Interviewer: The target is Anopheles profilin: MTSAAGVSKEEVAKIVQGFDKTELLTSGGVTLAGQRYIYLSGTDRVIRAKLGKTGVHCMKTQQAVIVSIYEEPVQPQQAASIVEKLGDYLITCGY

The starting design is an antibody Fv: VH: EVQLVQSGAEVKKPGESLKISCKGSGYSFTFYSLGWVRQMPGKGLEWMGIIYPRKSETRYSPSFQGQVTISADKSISTAYLQWSSLKASDTAMYYCARALFSSPDFDFWGQGTLVTVSS VL: DIVMTQSPDSLAVSLGERATINCKSSQSIYDEDFKADRLAWYQQKPGQPPKLLIYWLSLRASGVPDRFSGSGSGTDFTLTISSLQAEDVAVYYCQQDRNGRVTFGQGTKVEIK

Folding the sequences together gives this model.
Amino acid sequence: MTSAAGVSKEEVAKIVQGFDKTELLTSGGVTLAGQRYIYLSGTDRVIRAKLGKTGVHCMKTQQAVIVSIYEEPVQPQQAASIVEKLGDYLITCGY
Amino acid sequence: EVQLVQSGAEVKKPGESLKISCKGSGYSFTFYSLGWVRQMPGKGLEWMGIIYPRKSETRYSPSFQGQVTISADKSISTAYLQWSSLKASDTAMYYCARALFSSPDFDFWGQGTLVTVSS
Amino acid sequence: DIVMTQSPDSLAVSLGERATINCKSSQSIYDEDFKADRLAWYQQKPGQPPKLLIYWLSLRASGVPDRFSGSGSGTDFTLTISSLQAEDVAVYYCQQDRNGRVTFGQGTKVEIK
Repeated sequence: MTSAAGVSKEEVAKIVQGFDKTELLTSGGVTLAGQRYIYLSGTDRVIRAKLGKTGVHCMKTQQAVIVSIYEEPVQPQQAASIVEKLGDYLITCGY
Repeated sequence: EVQLVQSGAEVKKPGESLKISCKGSGYSFTFYSLGWVRQMPGKGLEWMGIIYPRKSETRYSPSFQGQVTISADKSISTAYLQWSSLKASDTAMYYCARALFSSPDFDFWGQGTLVTVSS
Repeated sequence: DIVMTQSPDSLAVSLGERATINCKSSQSIYDEDFKADRLAWYQQKPGQPPKLLIYWLSLRASGVPDRFSGSGSGTDFTLTISSLQAEDVAVYYCQQDRNGRVTFGQGTKVEIK
């Protein structure tokens, strides 16, 4: 799931760059709509962060970045499964 | 229609080299990691290692480190498993399998390549 | 390396009855960031490659029937087949992937009694 409300082009660009350059996110966190989430982990395809009971799971596809924000009782592995199924679908469709 | 198609069965002698292949189709090859799993006759599954083709990053099981080479040619969506010098104990079925994004849990498997090494 | 030990080695169950397969890890496989054990279950039918059933302890893979469920706590894990069907005759393997290295259990053969 992604939300465009209040998310800036600068915030998105930093996430996109962070897939290849994790230091951009490890010190400053992941910012979405002005809210700063603490970086948890990432690869060149997946970025994860949290703030309290709220988590962020980002996944890169060929042409897009999926940004999912989730809260308890949704668990991180459940969020990952949902986002990655969507990501797999988009990749299959060429996005 | 994700498919992993492996090269055909091999019959070899000890000391010979071998390179077997796994070609992925129906998905974006470079966005997924691929693992290799050995199954000796009548035995269970043994993870050999995993490759992430986009960055050519590999990770080996300690039991197989230095014993095999895992590689990929992303231009033809193909991963490889190779030995420089086969032993009779390498006789086994070898599977390639596609890993999920957040964990090396393998959601699609190749049909397997039977390798027989005998004198 | 983390050793995964399954029990029993083989299991005979009547059609429609519950089959229970146990798997024990030599150390914790819990991932604090994902808040789940890094445990998967595979089914391998004769002459076929393995098929993923369960991952992250309890999530069913796509197309896997409801009768398959995974659970566990600490280092003790269970695959349950609530009502065994003829097509469930197979060898079942648990797998862990904590610390970036994968190990499988030795397998449990399930047969019709």

Where is the site?

Designer: It covers the target's helical stretch from P76 to T92, strand residues including L40, R48, K50 and M59, and loop residues such as D44 and R45. Numbering runs sequentially along each chain, without an antibody scheme. All structures and outcomes here are computed, not measured.

Interviewer: What does heavy-chain K55→Y do, in CDR-H2?

Designer: The starting design has no reliable pose, so K55 has no known partners. The variant ranks lower. It can't be placed reliably either, leaving the loss unexplained.

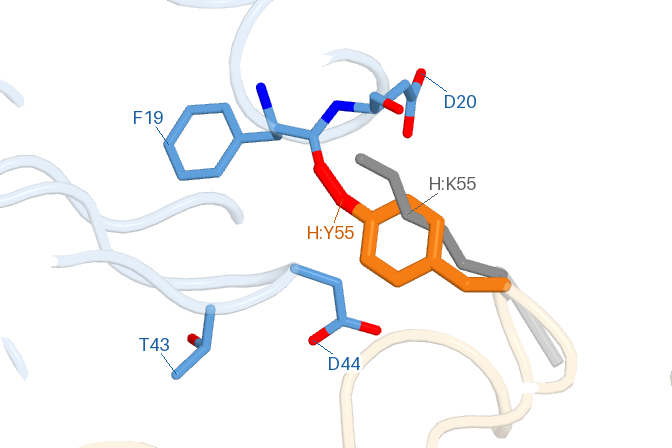
Heavy-chain K55→Y near target D20 and D44, with the old binder laid onto the new pose, the old side chain gray, the new one orange and target residues blue. In every panel, a dashed line is a polar contact in that particular model; the text goes by what most predictions agree on, which may be fewer bonds.

Interviewer: And heavy-chain S102→D in CDR-H3, with light-chain L59→I in CDR-L2?

Designer: Again, neither original residue has dependable contacts. Predicted affinity decreases. The pose remains uncertain, and I can't separate the added charge from the change in branching.

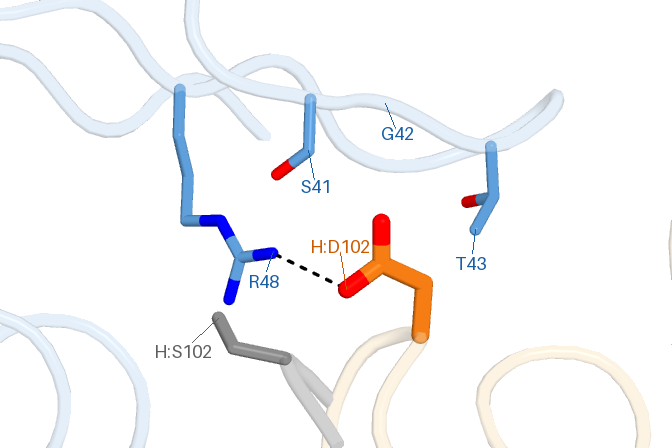
Heavy-chain S102→D near target T43 and R48, with the old binder laid onto the new pose.

Interviewer: How about heavy-chain F101→A in CDR-H3, with light-chain F34→Y in CDR-L1?

Designer: Both phenylalanines belong to the unplaced starting design. This variant ranks higher and becomes the parent sequence. It has a credible pose: heavy-chain A101 lies against target M59 and E84, its backbone hydrogen-bonding to T43, while light-chain Y34 rests on target R48 and A80. Removing a bulky ring may let CDR-H3 settle, but either mutation could be responsible.

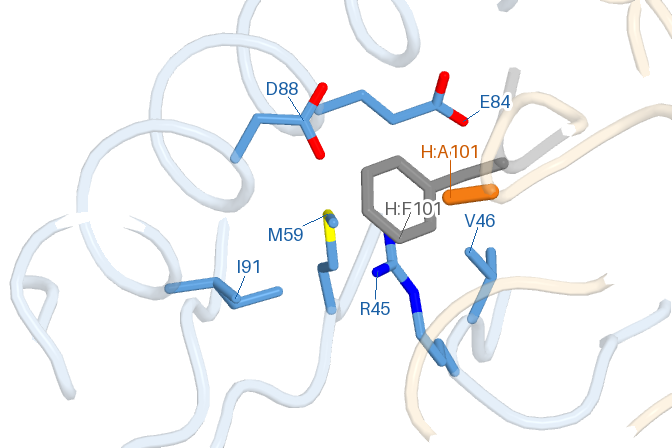
Heavy-chain F101→A among target R45, V46, M59 and E84.

Interviewer: What about reversing a charge in CDR-L1, with light-chain K35→E?

Designer: The lysine sits against target P76. The result is a predicted gain, so E35 joins the parent sequence. Glutamate keeps the P76 contact and forms a salt bridge with target K50, which probably favors an acid over another positive charge. The gain comes even though heavy-chain R54 now lies near the like-charged target K60.

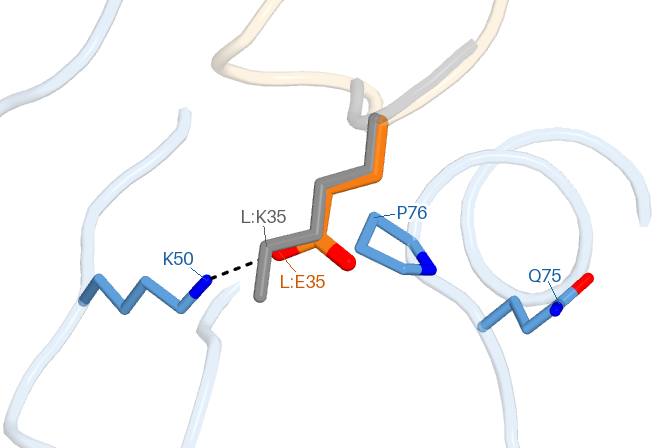
Light-chain K35→E beside target K50 and P76.

Interviewer: What happens with light-chain D33→S and E35→I together?

Designer: E35 has those K50 and P76 contacts. D33 touches target L40, hydrogen-bonds to S41, and holds R48 through both a salt bridge and a backbone hydrogen bond. The variant is predicted to bind far more weakly, and no credible pose remains. Removing both acids probably leaves this basic patch without partners, though their separate contributions are unclear.

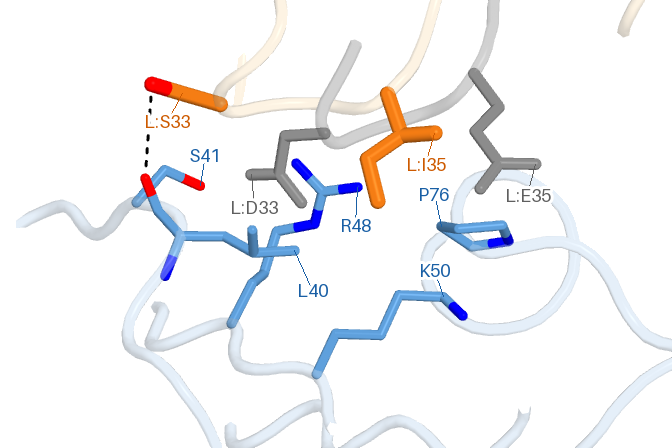
Light-chain D33→S and E35→I near target S41, R48 and K50.

Interviewer: How does heavy-chain L100→F fare, in CDR-H3?

Designer: The leucine only grazes target R45. The variant ranks much lower and can't be docked with confidence. So faint a contact doesn't explain that, although a rigid ring might crowd the interface or reshape the loop.

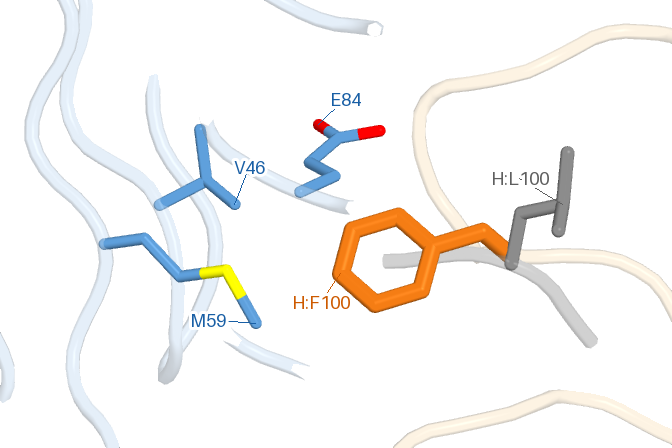
Heavy-chain L100→F near target V46, M59 and E84.

Interviewer: And heavy-chain A101→P with light-chain D33→I?

Designer: A101 meets target M59 and E84 and bonds to T43 through its backbone, while D33 engages L40, S41 and R48. There is a large predicted loss, and the pose becomes unreliable. Proline restricts the backbone and lacks an amide hydrogen, and isoleucine can't form a salt bridge. Either could account for it.

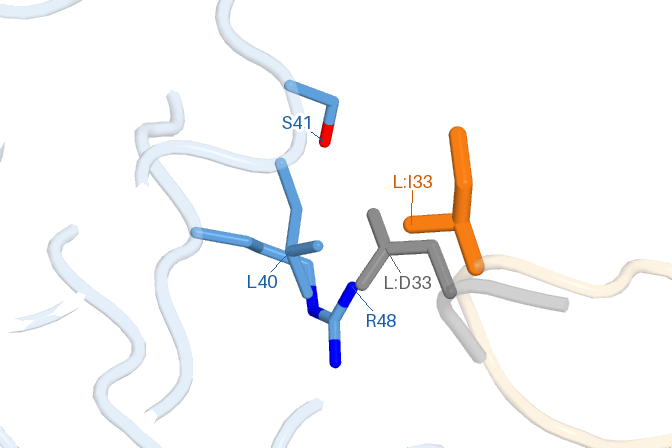
Light-chain D33→I beside target L40, S41 and R48.

Interviewer: What does heavy-chain S102→R do?

Designer: In the parent sequence, the serine hydrogen-bonds to target E84. The variant is a much poorer predicted binder, with no trustworthy pose. Arginine could in principle pair with glutamate, but it may be too long for a spot that a small hydroxyl already reaches.

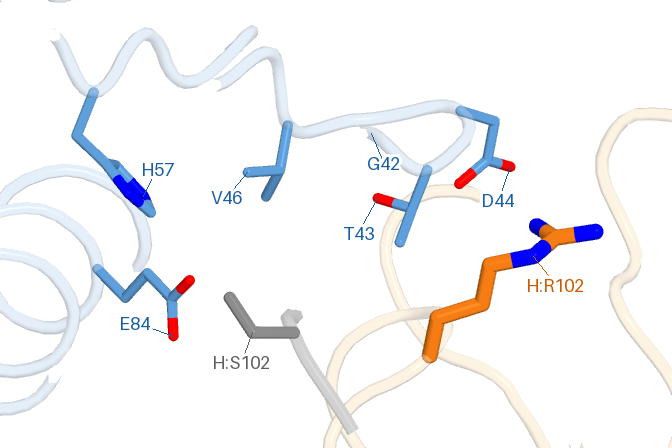
Heavy-chain S102→R near target V46, H57 and E84, with the variant laid onto the earlier design's pose.

Interviewer: What about light-chain D33→A alone?

Designer: This isolates the aspartate that contacts target L40, S41 and R48. Predicted affinity decreases sharply, and the binder no longer has a clear placement. Alanine offers neither charge nor side-chain hydrogen bonds, which suggests the carboxylate anchors this loop.

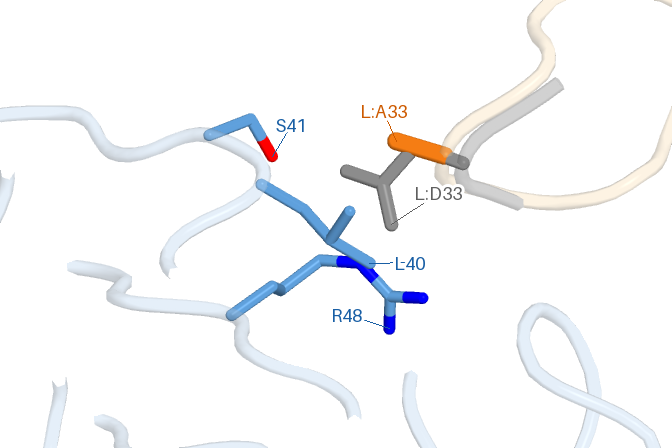
Light-chain D33→A beside target L40, S41 and R48.

Interviewer: And light-chain D33→N?

Designer: The same target contacts are at stake, with a neutral side chain of similar shape. The variant ranks lower, though less drastically than with alanine. Asparagine keeps the L40 contact and the backbone bond to R48, but loses the salt bridge and the S41 hydrogen bond. Shape and polarity seem enough to preserve the pose, with the charge adding to predicted affinity.

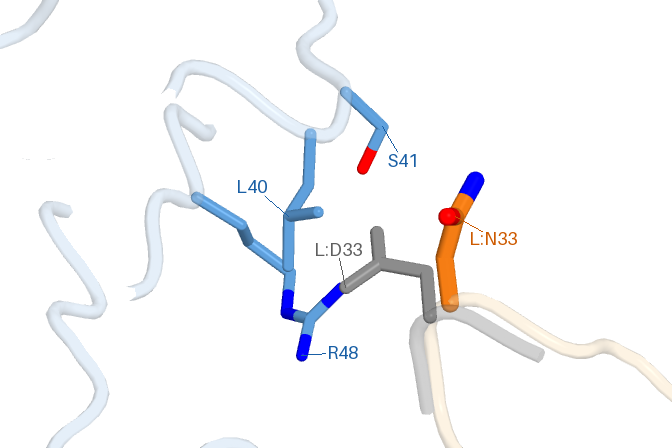
Light-chain D33→N beside target L40, S41 and R48.

Interviewer: How about heavy-chain R98→T, at the base of CDR-H3?

Designer: The arginine makes only marginal contact with target D88. The variant is predicted to bind much more weakly and has no dependable pose. Direct contacts hardly explain this. Arginine here often supports the loop's conformation, and it may also complement the nearby acid.

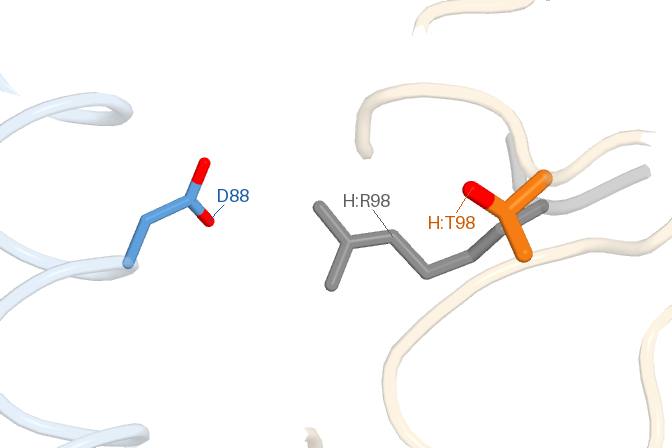
Heavy-chain R98→T near target D88.

Interviewer: What of heavy-chain Y32→F in CDR-H1, together with heavy-chain R98→N?

Designer: Y32 lies against target R45, D88 and I91 and hydrogen-bonds to D88, which R98 just brushes. The pair ranks far lower, without a reliable pose. Phenylalanine lacks the hydroxyl for that bond, but replacing R98 alone already gives a large predicted loss, so the hydroxyl's value stays unknown.

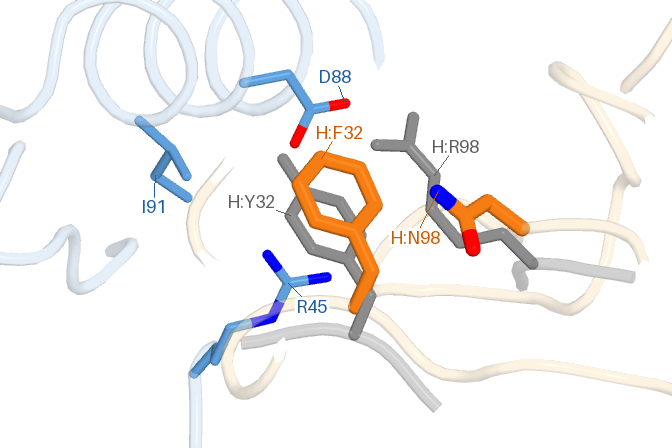
Heavy-chain Y32→F and R98→N near target R45, D88 and I91.

Interviewer: And heavy-chain R54→T, in CDR-H2?

Designer: R54 forms a salt bridge with target D20 but also sits near the positive K60. The mutation brings a large predicted loss and leaves the pose uncertain. Reaching an acid on the target apparently matters more than avoiding that repulsion, and threonine is short and neutral.

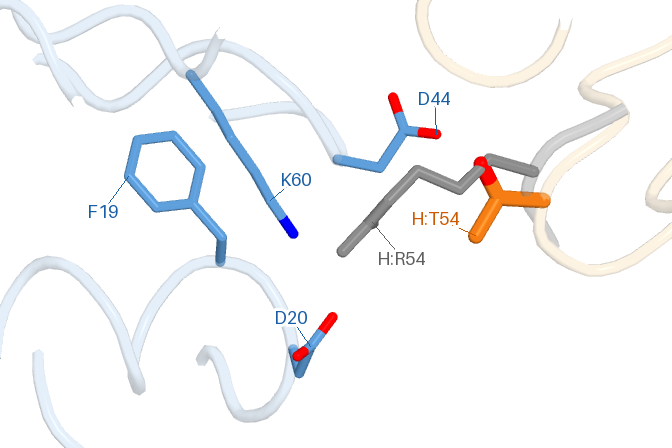
Heavy-chain R54→T near target D20, D44 and K60.

Interviewer: What happens with heavy-chain A101→T?

Designer: The alanine touches target M59 and E84, with its backbone bond to T43. Predicted affinity increases greatly, and this becomes the parent sequence. Threonine contacts target R45 as well as M59 and E84, though the T43 bond is gone. Elsewhere, heavy-chain Y52 now rests on target D44 and hydrogen-bonds to it, while heavy-chain F31 loses its contact with target K60 and heavy-chain R54 its bridge to target D20. A small branched side chain probably fills the space better and shifts how the neighboring loops sit.

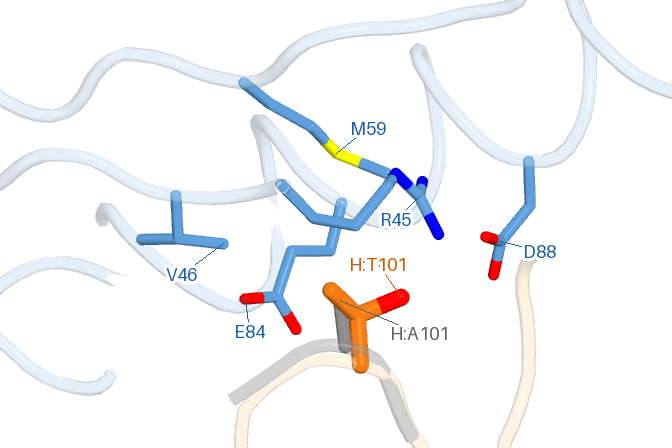
Heavy-chain A101→T among target R45, M59 and E84.

Interviewer: And light-chain A36→G, in CDR-L1?

Designer: The alanine sits against target Q77. This variant ranks much lower. Glycine scarcely reaches Q77, and the effects spread: heavy-chain F31 loses its backbone bond to target R45 and its contact with Q62, and heavy-chain Y32 comes away from target I91. Losing the methyl group may loosen the loop enough to shift the whole Fv.

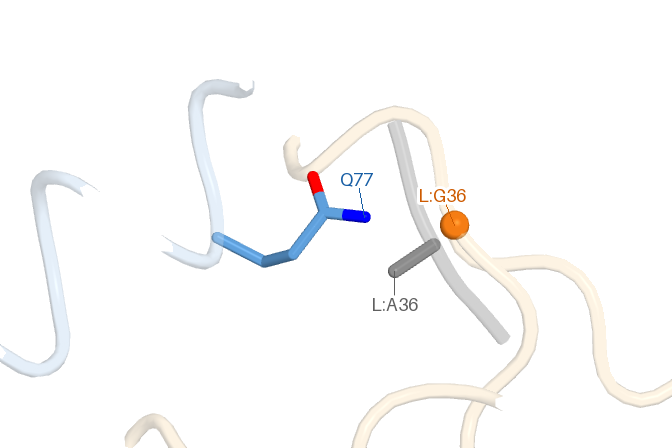
Light-chain A36→G beside target Q77.

Interviewer: Which design comes out best overall?

Designer: The one carrying heavy-chain F101→T and light-chain F34→Y and K35→E. It ranks far higher than the start and has a confidently predicted interface: VH: EVQLVQSGAEVKKPGESLKISCKGSGYSFTFYSLGWVRQMPGKGLEWMGIIYPRKSETRYSPSFQGQVTISADKSISTAYLQWSSLKASDTAMYYCARALTSSPDFDFWGQGTLVTVSS VL: DIVMTQSPDSLAVSLGERATINCKSSQSIYDEDYEADRLAWYQQKPGQPPKLLIYWLSLRASGVPDRFSGSGSGTDFTLTISSLQAEDVAVYYCQQDRNGRVTFGQGTKVEIK

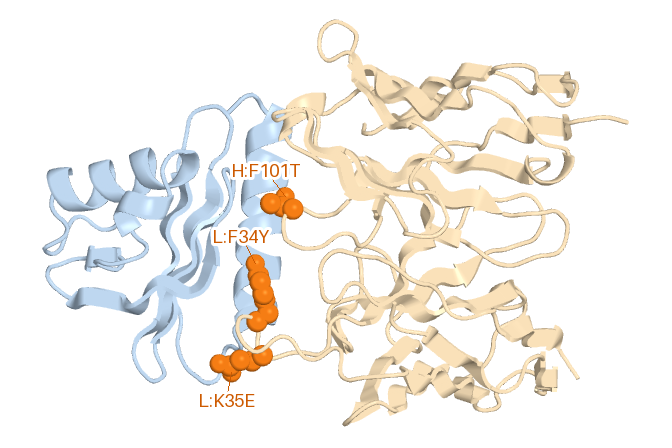
The final complex, with the target pale blue, the binder pale orange and side chains that differ from the start as orange spheres.

Interviewer: So what does this target want from a binder?

Designer: The predictions favor acids facing its basic strand residues: light-chain D33 for target R48 and S41, and light-chain E35 for target K50. Beside them, light-chain Y34, A36, W56 and L59 gather around target Q77, and light-chain Y55 hydrogen-bonds to target S81.

In CDR-H3, they favor compact polar residues, with heavy-chain T101 against target R45, M59 and E84, and heavy-chain S102 bonding to E84. The aromatic heavy-chain F31 and Y32 cover target R45, Q62, D88 and I91. Heavy-chain Y52, R54 and K55 surround target D44, which is now the arginine's salt-bridge partner.

They disfavor neutralizing light-chain D33, putting glycine at light-chain 36, introducing phenylalanine at heavy-chain 100 or arginine at 102, and replacing heavy-chain R54 or R98 with short neutral residues. Even a residue that hardly meets the target can matter to predicted affinity.